Target, a bacterial phosphomevalonate dehydratase small subunit-like domain-containing protein: MSTTTPTTRQDAGQAPGAHETRTFLLHGRRVVGGRAEGEALVTRDRISGWGGIDPRTGTVIETRHELRGVSFAGKVLVFPGAKGSSGWSSQFHIARLAGAAPVAMLFNEMTTKMALGAVVTHAPALTDFDRDPLSLIRTGDWVVVDADRGVVEVTRRVAPLP

Starting minibinder, 73 residues: MIEFSKEEIDIILKALEEYLDSDDDEDTLYEFVVSALLIMKDFGFNPKIKAKGLREDFKKQLKKFKKFLKKKK

Structure prediction before any mutation:
């Protein structure tokens, strides 16, 4: 007589960094397909390419920009859109070649320079959201971008109520 | 190398054509041509563009680039 008893152990504690979280979805229109995830970096300031970023480090360098000195490398970048010259895309293209591009781009303003820049950055990108990502996503949220389905999943750590 | 979708290639070509038709000054044109050259090189196409006659050289290279893209399919 053979008795097979699967032993299942559940750890008593939470994994490191596990806390109360809140998860919600946004839906947008695909500009560049694919799937990526990372920490959100959110700004309400449009980003300029030439003179606005250092593409070798993926850092915002525009003097009066709210992200001045902050790198978007490896982040889910959430911003209104592009400003400046039609050569905008070259700076984000160089950032990709340097390994310093955002892993995904979520933006509201679809212009020719923004669309071209998103494509050559070759990272998942969405626009035309059902709800404004600038209002709902905060810097530091964990964001999963599924551009093929037009879905953004946002996970935020919340403090317990007092 | 990098594979662009048909939709992404359409975005690239539409943007390159729209800028070619603009009346922007030479400094704005230069910045855009730099972007276009990076894109074309990403496909393995090596355009030849001189600073003098930039718009006309770019126009010719864009036509060659379109033919190059069709042959790669």
């Amino acid at each position: 007589m053979s008795t097979t008893t699967p032993t299942t152990r559940q750890d008593a504690g939470q994994a490191p960094g596990a806390h109360e979280t809140r998860t919600f979805l946004l839906h947008g229109r695909r500009v560049v397909g694919g799937r990526a995830e990372g920490e959100a970096l959110v700004t309400r300031d449009r980003i300029s390419g030439w003179g606005g970023i250092d593409p070798r480090t993926g850092t915002v360098i525009e003097t009066r920009h709210e992200l001045r000195g902050v790198s978007f490398a490896g982040k889910v970048l959430v911003f209104p859109g592009a400003k400046g010259s039609s050569g905008w895309s070259s700076q984000f293209h160089i950032a990709r070649l340097a390994g310093a591009a955002p892993v995904a781009m979520l933006f509201n303003e679809m212009t020719t320079k923004m669309a071209l820049g998103a494509v050559v950055t070759h990272a998942p990108a969405l626009t035309d959201f059902d709800r404004d990502p600038l209002s709902l996503i905060r810097t530091g949220d964990w964001v999963v971008v599924d551009a093929d389905r037009g879905v953004v999943e946002v996970t935020r750590r919340v403090a317990p109520l007092p | 190398m990098i594979e662009f979708s048909k939709e992404e290639i359409d975005i690239i070509l539409k943007a390159l054509e729209e800028y070619l038709d603009s009346d922007d000054d030479e400094d704005t044109l230069y910045e855009f041509v730099v972007s276009a050259l990076l894109i074309m090189k990403d496909f393995g196409f090596n355009p030849k563009i001189k600073a003098k006659g930039l718009r006309e050289d770019f126009k010719k290279q864009l036509k060659k680039f379109k033919k190059f893209l069709k042959k790669k399919k």

The target site combined a hydrophobic helical patch (Ala115, Leu116, Val119, Val120) with a more polar stretch (Ser85, Ser86, Ser89, Ser90, His93, Arg96) and nearby Trp50. The binder covered it mainly with helices 1 and 2. All structures and outcomes here were computed, not measured. Each candidate was compared with the reference, the best design up to that point.

## Candidate 1: E31Q/F32N/S35A

Binder Glu31 touched target Trp50 and hydrogen-bonded to Ser85, Phe32 grazed Ser86 and Gly87, and Ser35 hydrogen-bonded to Ser89 and the Ser90 backbone. With all three mutated, predicted affinity fell sharply. No reliable complex emerged, and the blame could not be divided.

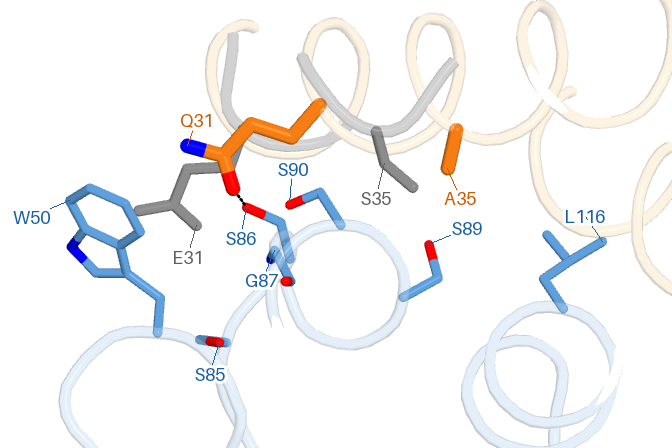
E31Q and S35A near target Trp50, Ser85, Ser89 and Ser90, with old side chains gray, new ones orange and target residues blue. Throughout, dashed lines are the polar contacts of just the one model drawn; the discussion ignores those that don't recur across predictions.

## Candidate 2: I39L

Binder Ile39 packed against target Leu116 and Val120. Leucine seemed highly unfavorable to predicted binding. The placement became uncertain, suggesting that branching mattered here as well as hydrophobicity.

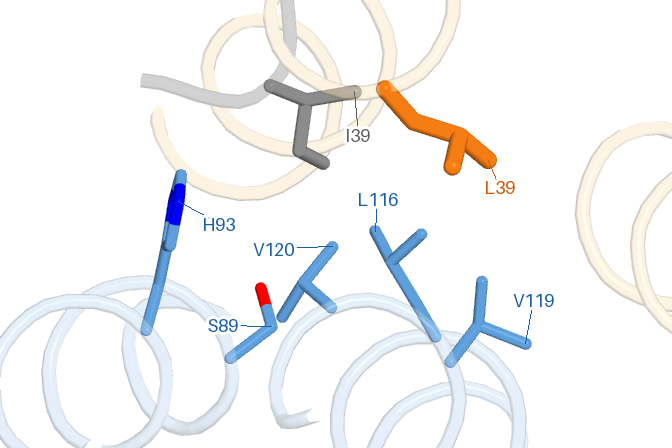
I39L beside target Leu116 and Val120.

## Candidate 3: I12V

Binder Ile12 rested on target Leu116 and Val119. The expected effect of valine on affinity was severely detrimental. The model gave no dependable arrangement, perhaps because one fewer carbon left the patch underfilled.

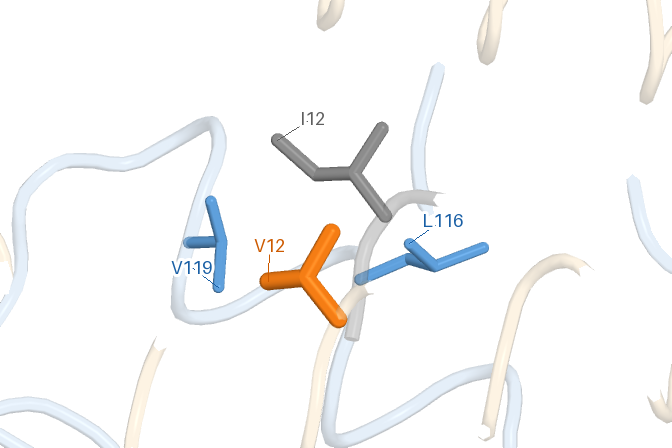
I12V beside target Leu116 and Val119.

## Candidate 4: E8Q/L38N

Binder Glu8 touched target Val119, while Leu38 lay against Ser90, His93 and Ile94. When the binder carried both mutations, computed affinity dropped steeply. Docking was unresolved, and either the lost charge or the lost hydrophobic surface could have been responsible.

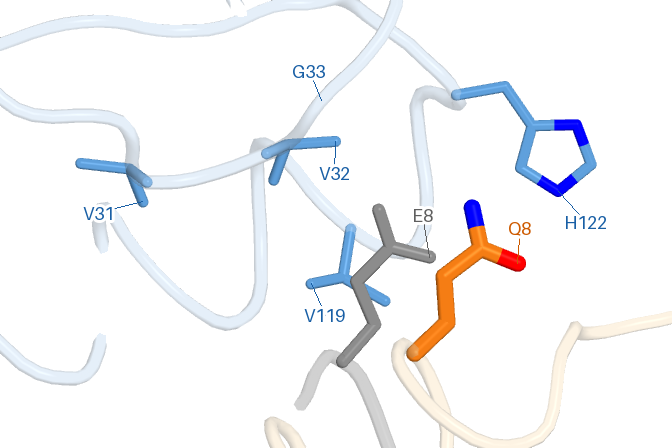
E8Q near target Val32, Gly33 and Val119.

## Candidate 5: S35Q

Binder Ser35 hydrogen-bonded to target Ser89 and Ser90. Glutamine appeared very unfavorable to modelled binding. No credible pose remained, so hydrogen-bonding capacity alone apparently did not suffice.

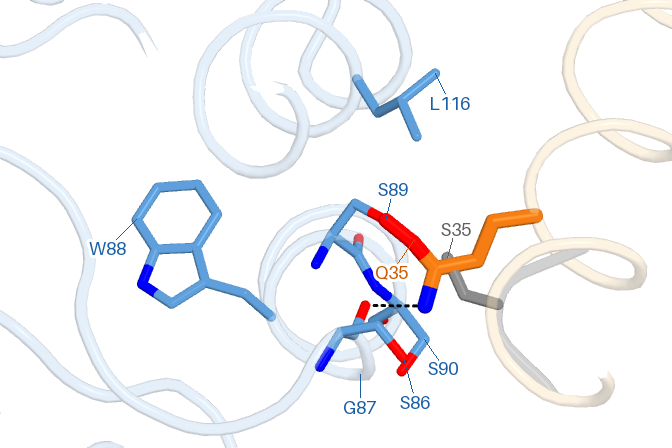
S35Q near target Ser89 and Ser90.

## Candidate 6: I11Y/E18I

Binder Ile11 packed against target Ala115 and Val119, and Glu18 hydrogen-bonded to Thr112. The predicted effect on affinity was strongly detrimental. The complex was poorly defined: tyrosine may have crowded the patch, and isoleucine could not supply the side-chain hydrogen bond.

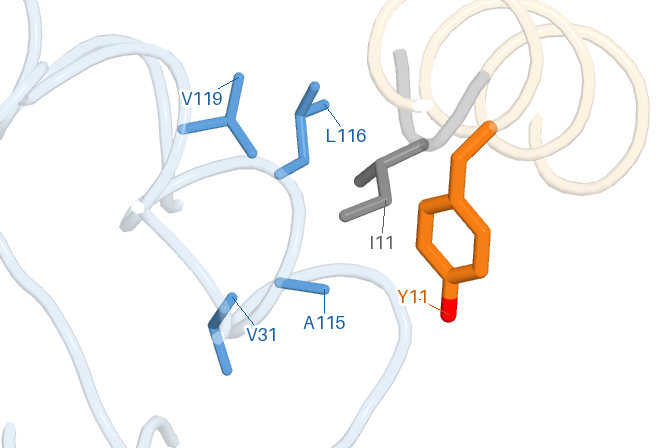
I11Y, laid onto the reference pose, near target Ala115 and Val119.

## Candidate 7: F32K/I39Y

Binder Phe32 skimmed target Ser86 and Gly87, while Ile39 sat on Leu116 and Val120. With this pair, expected affinity plunged. No trustworthy pose appeared. Tyrosine may have fitted the hydrophobic patch badly, though lysine could also have contributed.

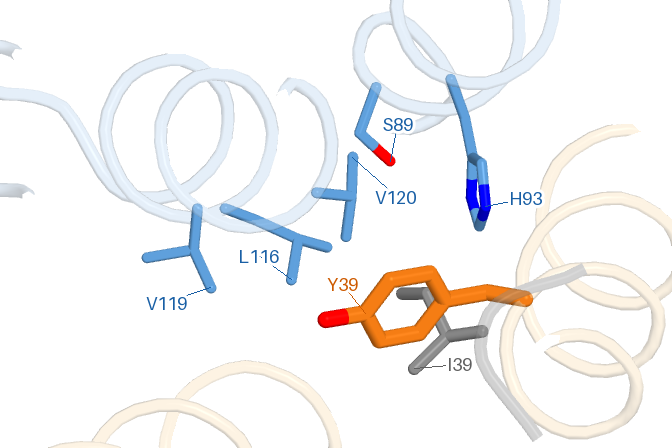
I39Y, laid onto the reference pose, near target Leu116 and Val120.

## Candidate 8: E31K

Binder Glu31 packed against target Trp50 and hydrogen-bonded to Ser85. Lysine proved favorable to predicted binding, and this became the reference. Lys31 kept the Trp50 contact but lost the hydrogen bond. Its long aliphatic chain and positive charge plausibly suited the electron-rich indole ring better than a carboxylate did.

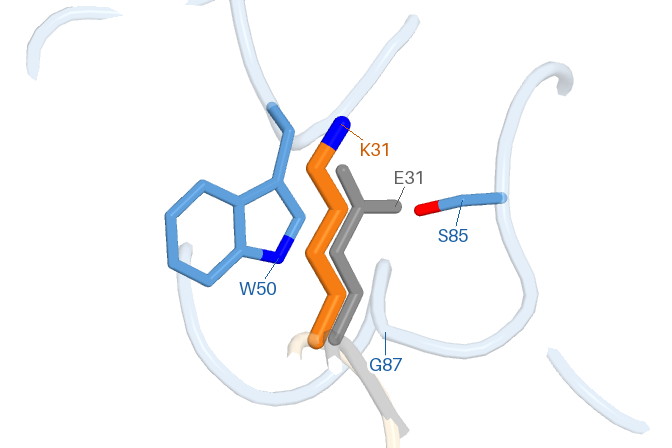
E31K beside target Trp50 and Ser85.

## Candidate 9: S35A

In the new reference, binder Ser35 hydrogen-bonded to target Ser89 and the backbones of Gly87 and Ser90. Alanine's computed effect on affinity was heavily detrimental. The pose became unreliable, probably because those bonds disappeared with the hydroxyl.

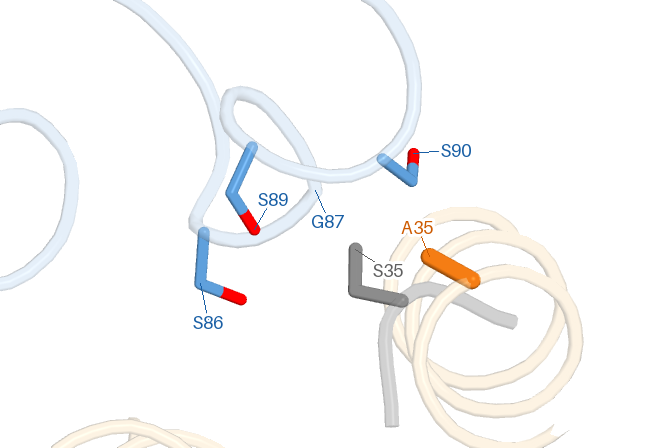
S35A near target Gly87, Ser89 and Ser90.

## Candidate 10: F32N

Binder Phe32 only brushed target Ser86 and Gly87. With asparagine there, predicted affinity fell a long way. The model found no convincing placement, which such faint contacts did not explain.

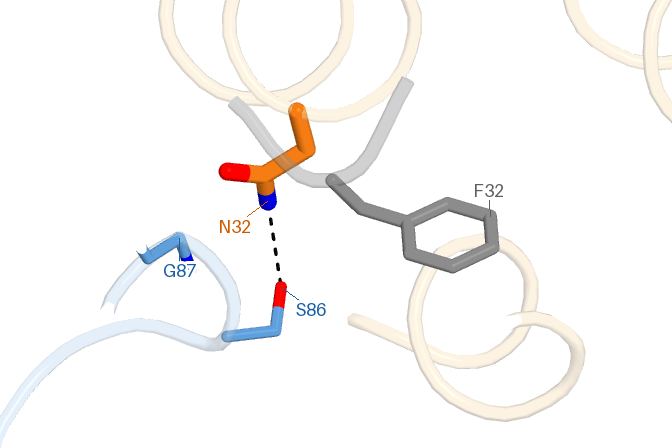
F32N beside target Ser86 and Gly87.

## Candidate 11: E8Q/S35T

Binder Glu8 lay against target Val119, and Ser35 hydrogen-bonded to Gly87, Ser89 and Ser90. The pair seemed deeply unfavorable to modelled binding. The arrangement was uncertain. Threonine's methyl may have misaligned its hydroxyl, but E8Q was never tested alone.

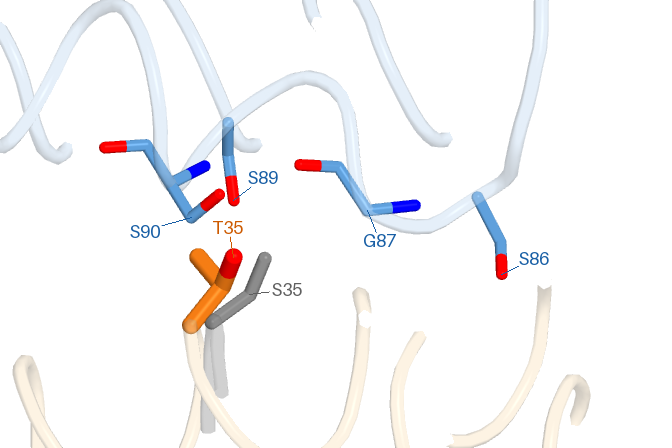
S35T, laid onto the reference pose, near target Gly87, Ser89 and Ser90.

## Candidate 12: I2V/Y19W/F32N

Binder Ile2 touched target Arg96 and His122, and Phe32 grazed Ser86 and Gly87. Tyr19 contacted Ser86 and Thr112 and hydrogen-bonded to the Lys113 backbone. The expected effect on affinity was sharply detrimental. No dependable complex formed, and F32N had already done as much alone, leaving the other two mutations hard to judge.

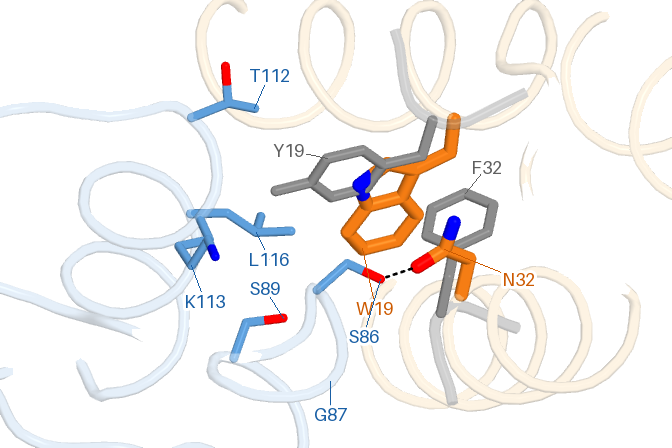
Y19W and F32N near target Ser86, Thr112 and Lys113.

## Candidate 13: Y19W/F32N/S35E

Binder Tyr19 contacted target Ser86, Thr112 and Lys113, Phe32 skimmed Ser86 and Gly87, and Ser35 hydrogen-bonded to Gly87, Ser89 and Ser90. With these three mutations, predicted affinity rose, and all were carried forward.

Trp19 packed against target Leu116, while Asn32 just reached Ser86. Glu35 hydrogen-bonded to Ser89 and His93 and packed against Ser90 and His93. Elsewhere, binder Ile2, Glu18 and Val34 lost contacts with target Arg96, Thr112 and Trp50, respectively.

A carboxylate bridging serine and histidine may have provided an anchor that the earlier glutamine could not. However, S35E was never isolated, and this design also differed from candidate 12 in keeping Ile2.

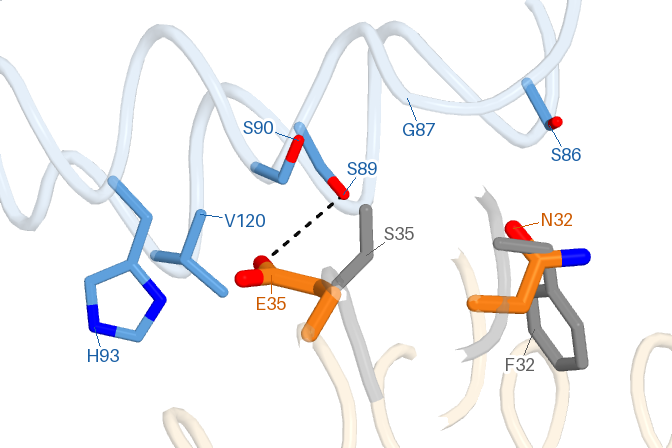
S35E and F32N near target Ser86, Ser89, Ser90 and His93.

## Candidate 14: E3D/F4Y

Binder Glu3 brushed target His122, and Phe4 packed against Val119. The pair appeared favorable to computed binding and joined the reference.

Asp3 made no stable target contact. Tyr4 kept Val119 and added packing and a hydrogen bond to His122, making it the likelier contributor, though it was not tested separately. Binder Ile11 gained contact with target Leu116 and Glu18 regained Thr112, while Asp42 lost its His93 hydrogen bond and Arg96 salt bridge.

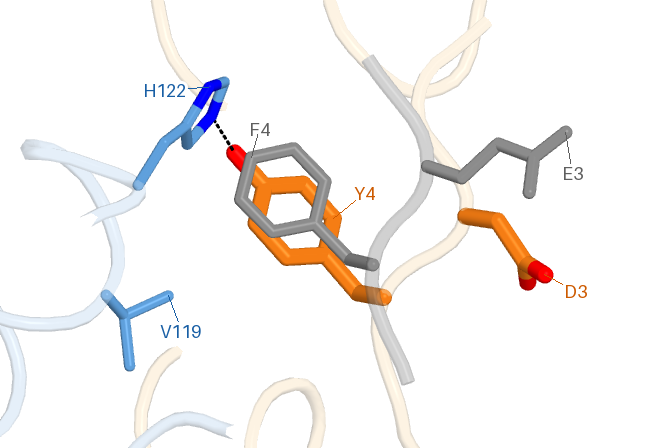
F4Y and E3D near target Val119 and His122.

## Candidate 15: E18P/I39V

Binder Glu18 touched and hydrogen-bonded to target Thr112, and Ile39 packed against Leu116 and Val120. The modelled effect on affinity was severely detrimental. No reliable pose survived. Proline could have distorted helix 1, and valine could have left a gap.

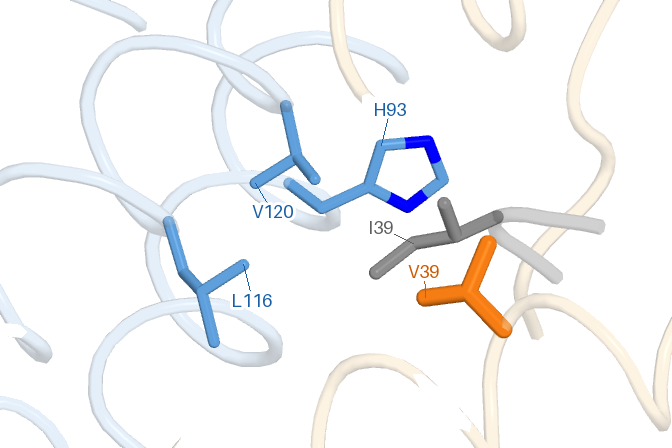
I39V beside target Leu116 and Val120.

## Candidate 16: D42N

Binder Asp42 now made only marginal contact with target Arg96. With asparagine, expected affinity dropped steeply. The placement became uncertain. So slight a contact did not explain this, although longer-range attraction to the arginine may have mattered.

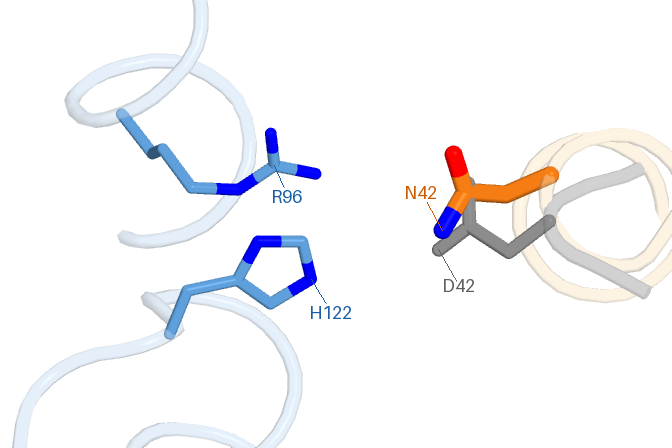
D42N, laid onto the reference pose, near target Arg96.

## Candidate 17: N32R/E56K

Binder Asn32 by now hydrogen-bonded to target Ser86, while Glu56, in helix 3, had no lasting target contact. The pair seemed strongly unfavorable to predicted binding.

Arg32 merely grazed Ser85 and Ser86, and Lys56 made no stable contact. Binder Tyr4 lost its hydrogen bond to target His122 and Glu18 lost Thr112, although Leu38 gained His93 and Asp42 recovered His93 and Arg96. Arginine may have shifted the fit, but the charge reversal at 56 could not be excluded.

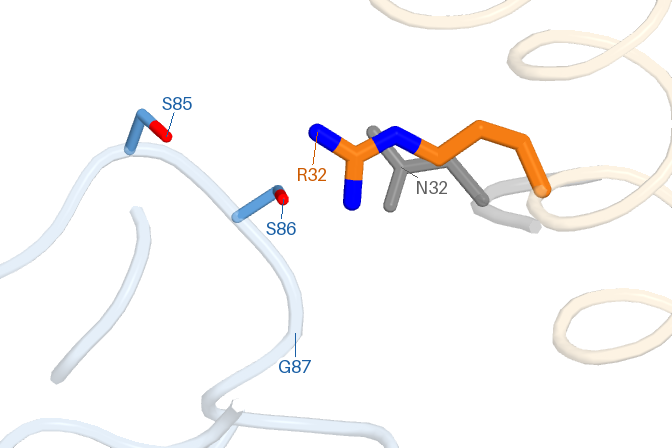
N32R near target Ser85, Ser86 and Gly87.

## What the predictions favored

The best design was candidate 14, carrying E3D/F4Y/Y19W/E31K/F32N/S35E. Its predicted binding was far better than that of the start, with a confidently modelled interface.

Final sequence: MIDYSKEEIDIILKALEEWLDSDDDEDTLYKNVVEALLIMKDFGFNPKIKAKGLREDFKKQLKKFKKFLKKKK

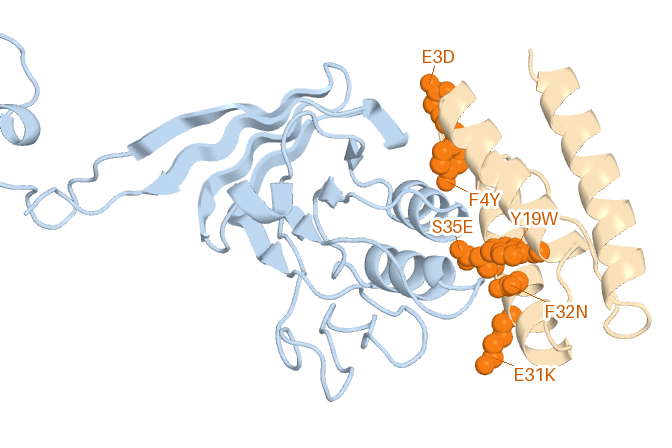
The final complex, with the target pale blue, the binder pale orange and side chains that differ from the start as orange spheres.

The predictions favored closely fitted hydrophobic side chains over the target's Ala115 to Val120 patch, supplied by binder Ile11, Ile12, Ala15, Trp19 and Ile39. Even the conservative I12V and I39L were costly on their own.

Around that core, they favored Lys31 against target Trp50, the only gain isolated to one mutation. In combination, they also favored an acidic Glu35 reaching Ser89 and His93, and a hydrogen-bonding aromatic, Tyr4, at His122. Asn32 paired with target Ser86 in the final design but was harmful when introduced alone. Binder Glu7, Glu8 and Glu18 completed the rim at target Arg30, the Gly33 backbone and Thr112.

The predictions argued against reshaping the core isoleucines, placing alanine or glutamine at binder position 35, or neutralizing Asp42, however minor its contact looked.